Engineer: The target is the TfoX N-terminal domain-containing protein from Candidatus Glassbacteria.
Target sequence: MAWQKPSAQLSGLLAGALAGLACEMRLTFGCPAFYTPGGNLFCGVFENNIFMRLSEPDREQFLQAFPGSAAFEPMKGKPMREYVVPPPELPAELEKLELWLKRSLDYAASLPAKKKKK
Starting binder, a nanobody: QVQLQESGGGLVQAGGSLRLSCAASGSLSFITAMGWYRQAPGKQRELVAVILFGKTEYADSVKGRFTISRDNAKNTVYLQMDSLRPEDTAVYYCNARGMWDPDLNYWGQGTQVTVSS

Folding the sequences together gives this model.
């Protein structure tokens, strides 16, 4: 079973929406992922989807606002806690996408910095 | 902490086959990808094949000739290499990583594959 390569359109859109914000991008297997300065993952692209980490209250609000949303489940049967996958209409609405990405960044930036493993 | 041990490399004539093995041990619960890279002299290390979240991907140059597989009971990943060509000559490295944790990135010592014409 093969995975789909990350959408170049979504990758460019996400990088553009996050330009100038305090975060770092890394590529793994061509898939962009964005981290706070403290090393916490908050969003990225996997296959044809954006994924975003959100606080529990923001996740509840997000799922109500976007009924087509899904859990982020790169391994079937094992959803990643705190992450959501927006439906296709969210990336099409750049202002809304930027709002939710900022909430994602702010939540992840509030978390303890990750220790570098030696 | 993860340890990786490759085996199965060697010298083979063009058109032949080899099967590489990579036995993994240690703290594997956060490893989400295992696979093979190769590095020929004077070239950058390149992805050959990977199993990521149970899904496979191959470099274009090996599609249809190489097959990656995993035996979860043995924590072992295999690379079956068929229809070998001289350009497949390289050191092959096993890799295990966490997709979104850059500190979870482990490499084996490498095993030489040499394909004679």
């Amino acid at each position: 079973m093969a995975w789909q390569k990350p959408s170049a359109q979504l990758s460019g859109l996400l990088a553009g929406a996050l330009a100038g914000l305090a975060c770092e991008m890394r590529l793994t297997f061509g898939c962009p992922a964005f981290y706070t300065p403290g090393g916490n993952l908050f969003c990225g692209v996997f296959e044809n989807n954006i994924f975003m980490r959100l606080s529990e209250p923001d996740r509840e609000q997000f799922l109500q606002a976007f009924p087509g949303s899904a859990a982020f489940e790169p391994m079937k049967g094992k959803p990643m806690r705190e992450y959501v996958v927006p439906p296709p209409e969210l990336p099409a609405e750049l202002e809304k996408l930027e709002l939710w990405l900022k909430r994602s960044l702010d939540y992840a930036a509030s978390l303890p910095a990750k220790k570098k493993k030696k | 902490q993860v340890q990786l041990q490759e085996s199965g490399g060697g010298l083979v004539q063009a058109g032949g086959s080899l099967r590489l093995s990579c036995a993994a041990s240690g703290s594997l619960s956060f490893i989400t990808a295992m696979g093979w890279y190769r590095q020929a002299p004077g070239k950058q290390r390149e992805l050959v094949a990977v199993i990521l979240f149970g899904k496979t991907e191959y470099a274009d140059s090996v599609k249809g000739r190489f097959t990656i597989s995993r035996d979860n009971a043995k924590n072992t990943v295999y690379l079956q290499m068929d229809s070998l060509r001289p350009e497949d000559t390289a050191v092959y490295y096993c890799n295990a990583r966490g997709m979104w944790d850059p500190d979870l990135n482990y490499w084996g010592q490498g095993t030489q594959v040499t394909v004679s014409s």
Both the structures and the binding outcomes discussed here are computed by models, not measured in an experiment.

Engineer: Take L52→F + K55→I first, two replacements in CDR2 of the starting binder. Would this mutant bind the target better or worse than the best design so far, which is the start itself?

Analyst: Far worse, by prediction, so the start stays in place. In the start, the binder's L52 sits against the target's W3, F29 and F46, while K55 touches M1 and W3 and forms a salt bridge with E47. With both replacements, the model can't place the binder with any certainty, so there are no new contacts to compare. Isoleucine has no charge to pair with E47, and phenylalanine is bulkier than leucine. Either change might be the cause, and this mutant can't separate them.

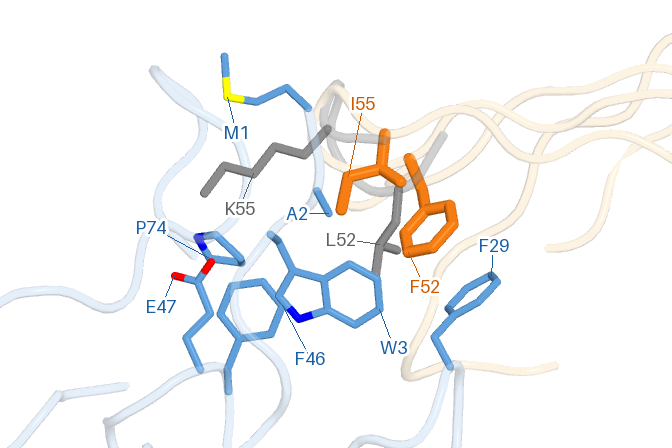
Close-up of L52→F + K55→I, with the old side chains in gray, the new ones in orange and the target's M1, A2, W3, F29, F46, E47 and P74 in blue. In every panel, a dashed line is a polar contact in that particular model; the text goes by what most predictions agree on, which may be fewer bonds.

Engineer: Next is F53→L, also in CDR2, on the unchanged start. Is binding to the target worse or better with it?

Analyst: Worse, the model predicts, and the start is kept again. F53 lies against the target's F46, P74 and M75, and L53 reaches the same three residues. What leucine lacks is the aromatic ring, which probably suits this greasy patch better. There are changes elsewhere too: the binder's L52 loses F46 and M99 loses F29, while D101 gains a salt bridge with the target's K114. That new charge pair evidently doesn't rescue the prediction.

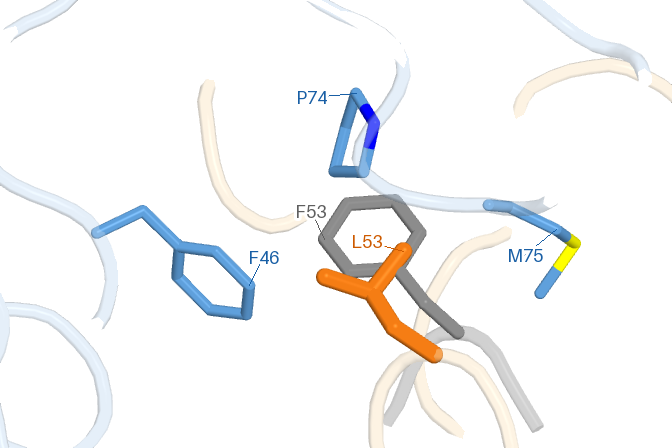
Close-up of F53→L beside the target's F46, P74 and M75.

Engineer: Same position, still on the start. True or false: F53→Y makes the binder a weaker binder of the target?

Analyst: False; predicted binding hardly shifts, and the start remains the best design so far. Tyrosine keeps the ring and the contacts with the target's F46, P74 and M75. Around it, W100 in CDR3 trades P74 for the target's A33, P102 gains Y35, D101 gains a salt bridge with K114, and M99 loses F29. A likely reading is that an aromatic side chain is what this spot needs, and that the added hydroxyl is tolerated here without paying off.

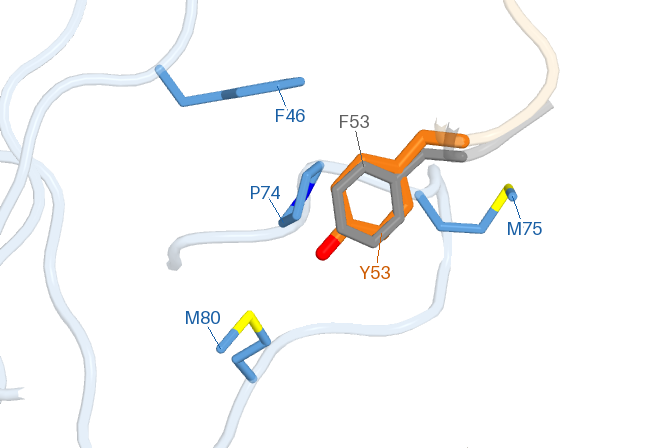
Close-up of F53→Y beside the target's F46, P74, M75 and M80.

Engineer: Now that tyrosine comes with a second CDR2 replacement, giving L52→I + F53→Y on the start. Where does this mutant stand relative to the best design so far in binding the target?

Analyst: Ahead of it, according to the predictions, so both replacements are carried forward. I52 keeps the target's W3 and F29 but gives up F46, and Y53 holds F46, P74 and M75. The binder's W100 now reaches the target's C31 and A33 instead of P74, and D101 pairs with K114. Since F53→Y alone changes little, isoleucine seems to matter, either by itself or together with the tyrosine. L52→I hasn't been seen alone, so that stays open.

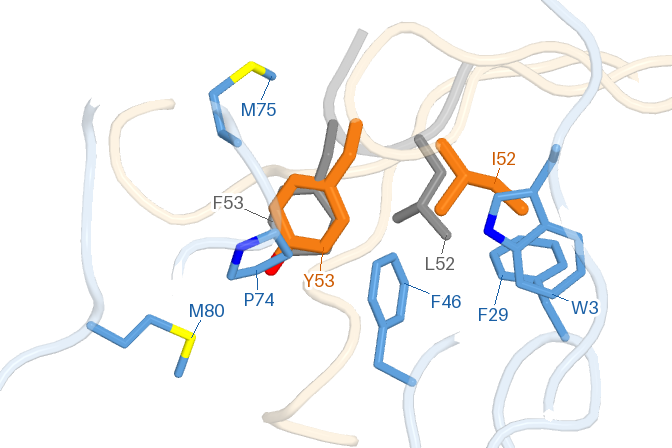
Close-up of L52→I + F53→Y beside the target's W3, F29, F46, P74, M75 and M80.

Engineer: With I52 and Y53 in place, say we engineer E57→G, at the end of CDR2, into the binder. Gain, loss, or no real change in binding?

Analyst: A gain, as modelled, and G57 joins the best design so far. E57 rests against the target's W3, whereas G57, with no side chain, makes only slight contact there. Meanwhile the binder's Y37 and L47, both in the framework, pick up F29, and I52 regains F46. One hydrogen bond goes, between Y106 and the target's K117. The likely benefit is losing a charged side chain beside an aromatic residue that offers it no partner, while the greasy contacts nearby fill in.

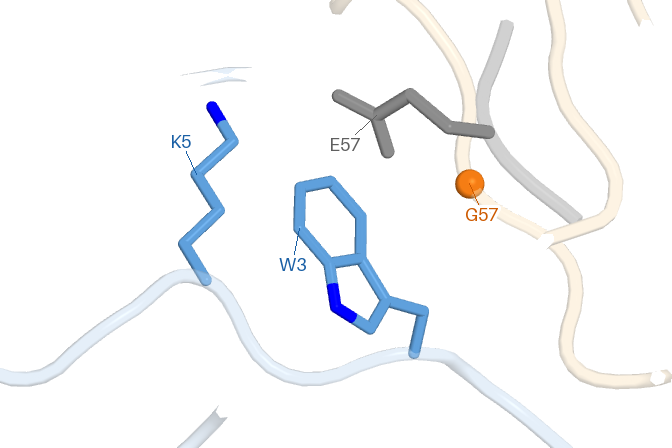
Close-up of E57→G beside the target's W3 and K5.

Engineer: The next mutant is F30→G + Y53→F, one replacement in CDR1 and one that puts phenylalanine back in CDR2. Would it bind the target better or worse than the best design so far?

Analyst: Neither; the two are predicted to be about equal, and the best design so far keeps F30 and Y53. Position 30 has no lasting contact with the target before or after. F53 touches the same F46, P74 and M75 as Y53. The binder's W100 moves back to P74, losing the target's C31 and A33, and Y37 loses F29. Two aromatic residues so similar in size may well be close to interchangeable here, but the change at position 30 could be masking a small effect.

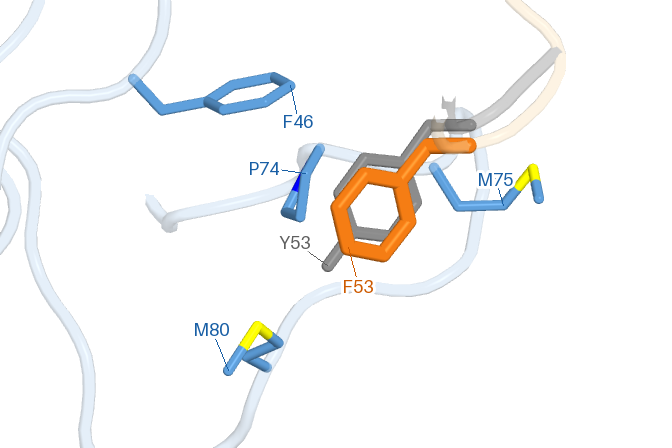
Close-up of Y53→F, from the mutant F30→G + Y53→F, beside the target's F46, P74, M75 and M80.

Engineer: Then I52→P + W100→F, which joins a CDR2 replacement to one in CDR3. Is binding to the target worse or better with it?

Analyst: Far worse in the predictions, so I52 and W100 stay. Before the change, I52 touches the target's W3, F29 and F46. W100 reaches C31, A33, L41, F46, F51, F72 and M80, and its backbone hydrogen-bonds to Y35. Afterwards the model has no reliable placement for the binder. Proline is rigid and can disturb a backbone, and phenylalanine is smaller than tryptophan, so either replacement could do harm. The pair doesn't say which one does.

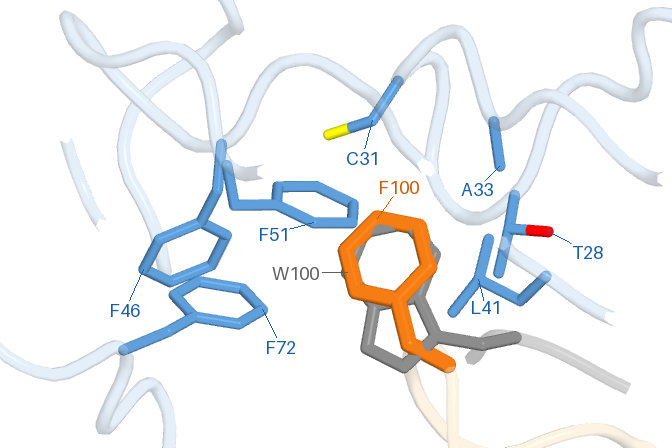
Close-up of W100→F, from the mutant I52→P + W100→F, beside the target's T28, C31, A33, L41, F46, F51 and F72.

Engineer: Moving to CDR1, and still building on I52, Y53 and G57. True or false: M34→Y makes the binder a weaker binder of the target?

Analyst: False; it is predicted to become a stronger one, and Y34 is carried forward. The contacts don't explain why. M34 has no steady contact with the target, Y34 only grazes F29, and the one other change is a loss, with the binder's M99 letting go of F46. The tyrosine may be helping inside the binder, by supporting the loops that do touch the target, but that is a guess.

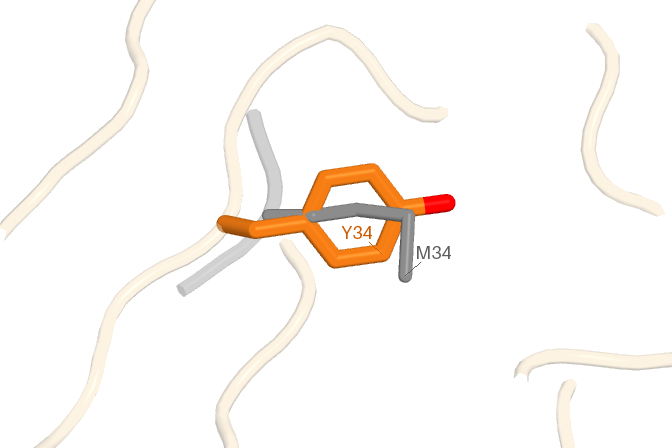
Close-up of M34→Y, where no target residue is close enough to be drawn.

Engineer: With Y34 now included, the next mutant is G35→L + R97→N, at the end of CDR1 and the start of CDR3. Where does it stand relative to the best design so far in binding the target?

Analyst: Far behind it, the model predicts, and neither replacement is kept. G35 makes only marginal contact with the target's F29, while L35 sits fully against it. R97 hydrogen-bonds to T28 and touches both T28 and F29, but N97 keeps only F29. The binder's Y37, L47 and V50 all lose F29, though M99 gains F46. Leucine may be too bulky where glycine takes up almost no room, and asparagine is shorter than arginine. The two effects can't be told apart here.

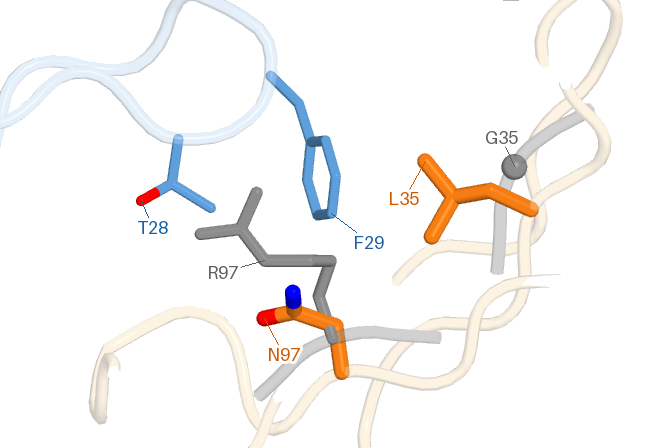
Close-up of G35→L + R97→N beside the target's T28 and F29.

Engineer: Say we engineer D101→Y + D103→N, both in CDR3, into the binder. Gain, loss, or no real change in binding?

Analyst: A loss, and a large one by prediction, so both aspartates stay. D101 lies at the fringe of the interface, lightly touching the target's Y35 and K114, and D103 has no steady contact. With the replacements, the binder's position is too uncertain to read. The mutant gives up two negative charges near a lysine-rich stretch of the target, which may be part of the reason. Which aspartate matters more is unknown.

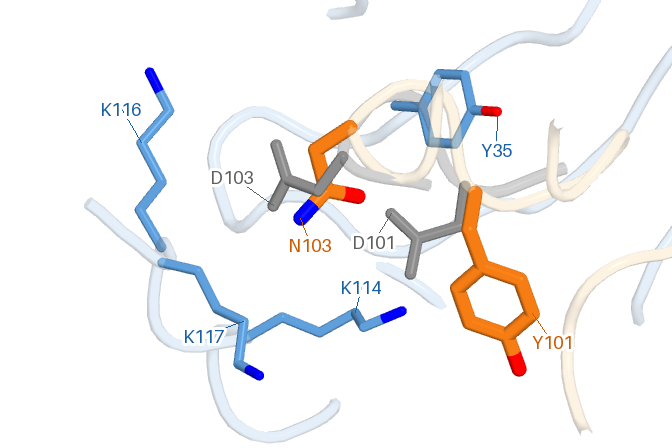
Close-up of D101→Y + D103→N, with the mutant laid onto the earlier design's pose, beside the target's Y35, K114, K116 and K117.

Engineer: Back in CDR2, would the Y53→T mutant bind the target better or worse than the best design so far?

Analyst: Worse, in the model's estimate, so Y53 stays. T53 still touches the target's P74 and M75, and its side chain gains a hydrogen bond to the backbone of P74, but it loses F46. Elsewhere, R97 loses its hydrogen bond to T28, and W100 gives up the target's C31 and A33 for P74, while M99 gains F46. Threonine is small and has no ring, so it probably covers too little of this greasy patch for one hydrogen bond to make up the difference.

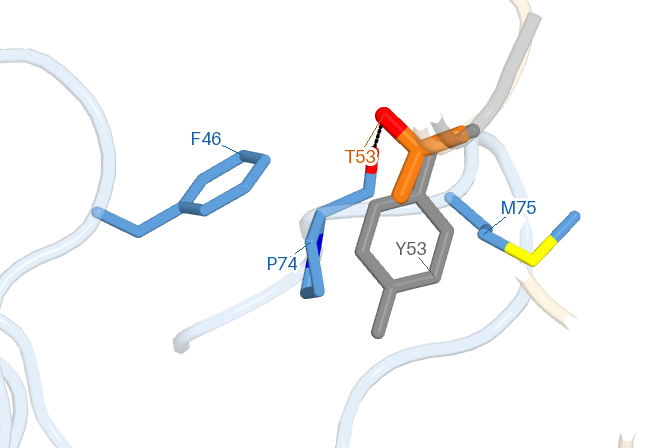
Close-up of Y53→T beside the target's F46, P74 and M75.

Engineer: One position earlier, is binding to the target worse or better with I52→M?

Analyst: Worse, as computed, and I52 is retained. M52 touches the same W3, F29 and F46, so that list of contacts doesn't account for the drop. The binder's W100 loses C31, while D101 gains a salt bridge with the target's K117 and L104 gains contact with that lysine. One plausible reason is that methionine is longer and more flexible than isoleucine, so it may fill the same space less firmly.

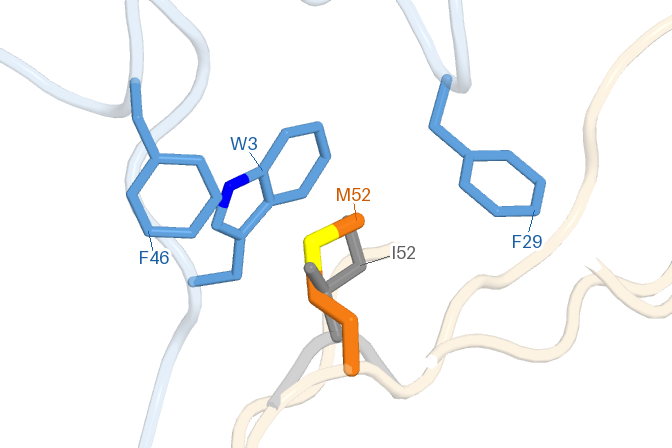
Close-up of I52→M beside the target's W3, F29 and F46.

Engineer: Same residue, different side chain. True or false: I52→T makes the binder a weaker binder of the target?

Analyst: True; it is predicted to become far weaker, so I52 stays once more. Isoleucine's contacts with the target's W3, F29 and F46 have no dependable counterpart, because the model no longer settles on a placement. Threonine is close to isoleucine in shape but smaller, and it carries a polar hydroxyl. That is probably a poor match for a spot lined by three aromatic residues. Here the replacement stands alone, so the predicted loss belongs to position 52.

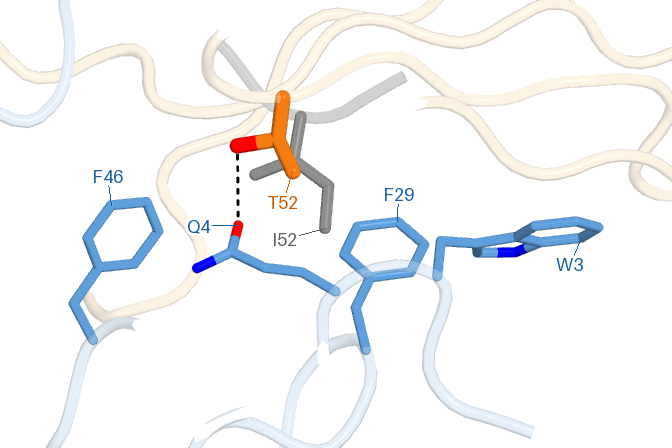
Close-up of I52→T beside the target's W3, Q4, F29 and F46.

Engineer: Y53→F appeared earlier alongside F30→G. Now it comes alone, on the design with Y34. Where does this mutant stand relative to the best design so far in binding the target?

Analyst: Behind it, by prediction, so the tyrosine is kept. F53 holds the same F46, P74 and M75. The differences lie elsewhere, and they match those seen with T53: R97 loses its hydrogen bond to T28, W100 swaps the target's C31 and A33 for P74, and M99 gains F46. The only thing removed is a hydroxyl, so that group seems to help in this setting, though no direct bond from it to the target shows up.

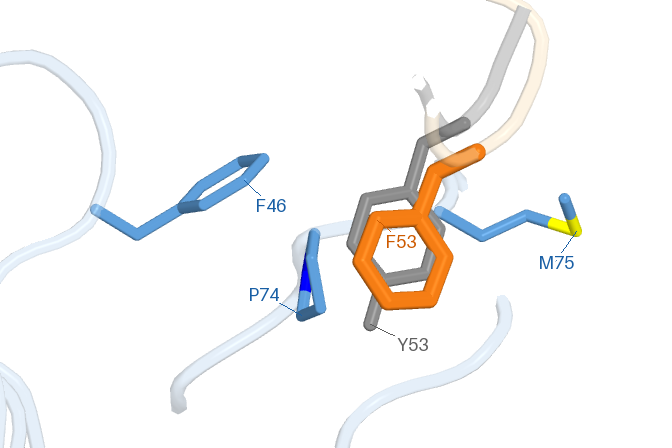
Close-up of Y53→F beside the target's F46, P74 and M75.

Engineer: Say we engineer G54→S, the next CDR2 residue along, into the binder. Gain, loss, or no real change in binding?

Analyst: No real change is predicted, and G54 stays. Glycine and serine both make only faint contact with the target's M1. Several contacts appear elsewhere: a backbone-to-backbone hydrogen bond between the binder's Q1 and the target's K118, a salt bridge from D101 to K117, and contact between L104 and K117. None of them lifts the prediction. Serine is small, which probably explains why it is tolerated at this edge.

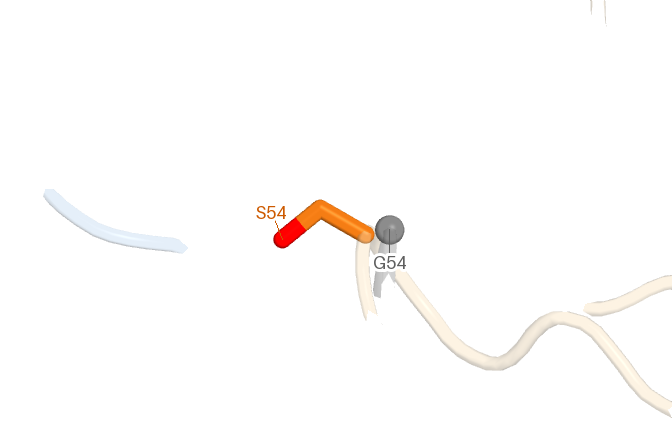
Close-up of G54→S, where no target residue is close enough to be drawn.

Engineer: And K55→M, again in CDR2 and this time with I52 left alone: would that mutant bind the target better or worse than the best design so far?

Analyst: Neither; predicted binding is about the same, and K55 remains. The lysine touches the target's M1 and W3 and forms a salt bridge with E47. Methionine gives up that charge pair but keeps M1 and W3, and it also lies against F46 and E47. The extra greasy contact probably offsets the lost salt bridge.

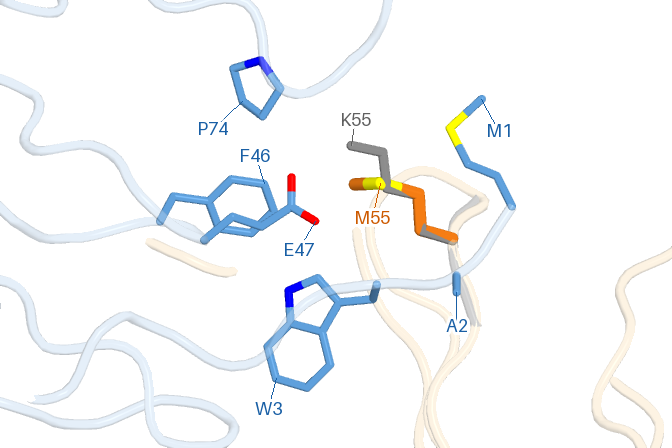
Close-up of K55→M beside the target's M1, A2, W3, F46, E47 and P74.

Engineer: Which design is the overall best, then, and how does it differ from the start?

Analyst: It is the one completed by M34→Y. It carries four replacements, M34→Y, L52→I, F53→Y and E57→G, and is predicted to bind far better than the start.
Final binder: QVQLQESGGGLVQAGGSLRLSCAASGSLSFITAYGWYRQAPGKQRELVAVIIYGKTGYADSVKGRFTISRDNAKNTVYLQMDSLRPEDTAVYYCNARGMWDPDLNYWGQGTQVTVSS

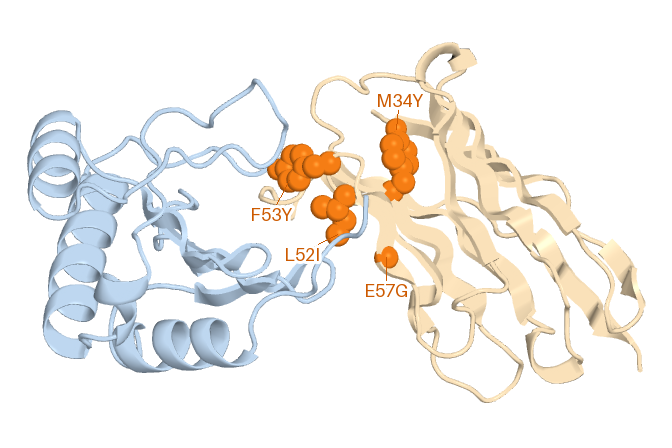
The whole final complex, with the target in pale blue, the binder in pale orange and the side chains that differ from the start as orange spheres.

Engineer: What does this target want from a binder?

Analyst: The predictions favor greasy, well-fitted side chains over a largely aromatic surface. The target's F29 is the hub, touched by the binder's A33, Y37, L47, V50, I52, R97 and M99. W100 makes the broadest set of contacts, from C31 to M80, so a large aromatic residue looks valuable there, although its only replacement came paired with I52→P.

Position 52 is the clearest lesson. It favors isoleucine: methionine is predicted worse and threonine far worse, each tested alone. Phenylalanine and proline appear only in pairs that fail badly, so their own effects are uncertain.

Position 53 wants an aromatic ring. Leucine and threonine both lose ground. Tyrosine and phenylalanine come out level in the start, but tyrosine is favored in the final design.

At position 55, lysine and methionine do equally well, so the salt bridge to E47 looks replaceable. Glycine is favored over glutamate at 57, serine is tolerated at 54, and tyrosine helps at 34 for reasons the contacts don't show.

What to avoid is a small or polar side chain at 52 or 53, and an unpaired charge beside W3. It also seems wise to leave G35, R97, D101 and D103 alone, though those warnings rest on paired replacements. Finally, a new salt bridge to the target's lysines is no sign of success by itself, since such bridges appear in mutants predicted better, worse and unchanged.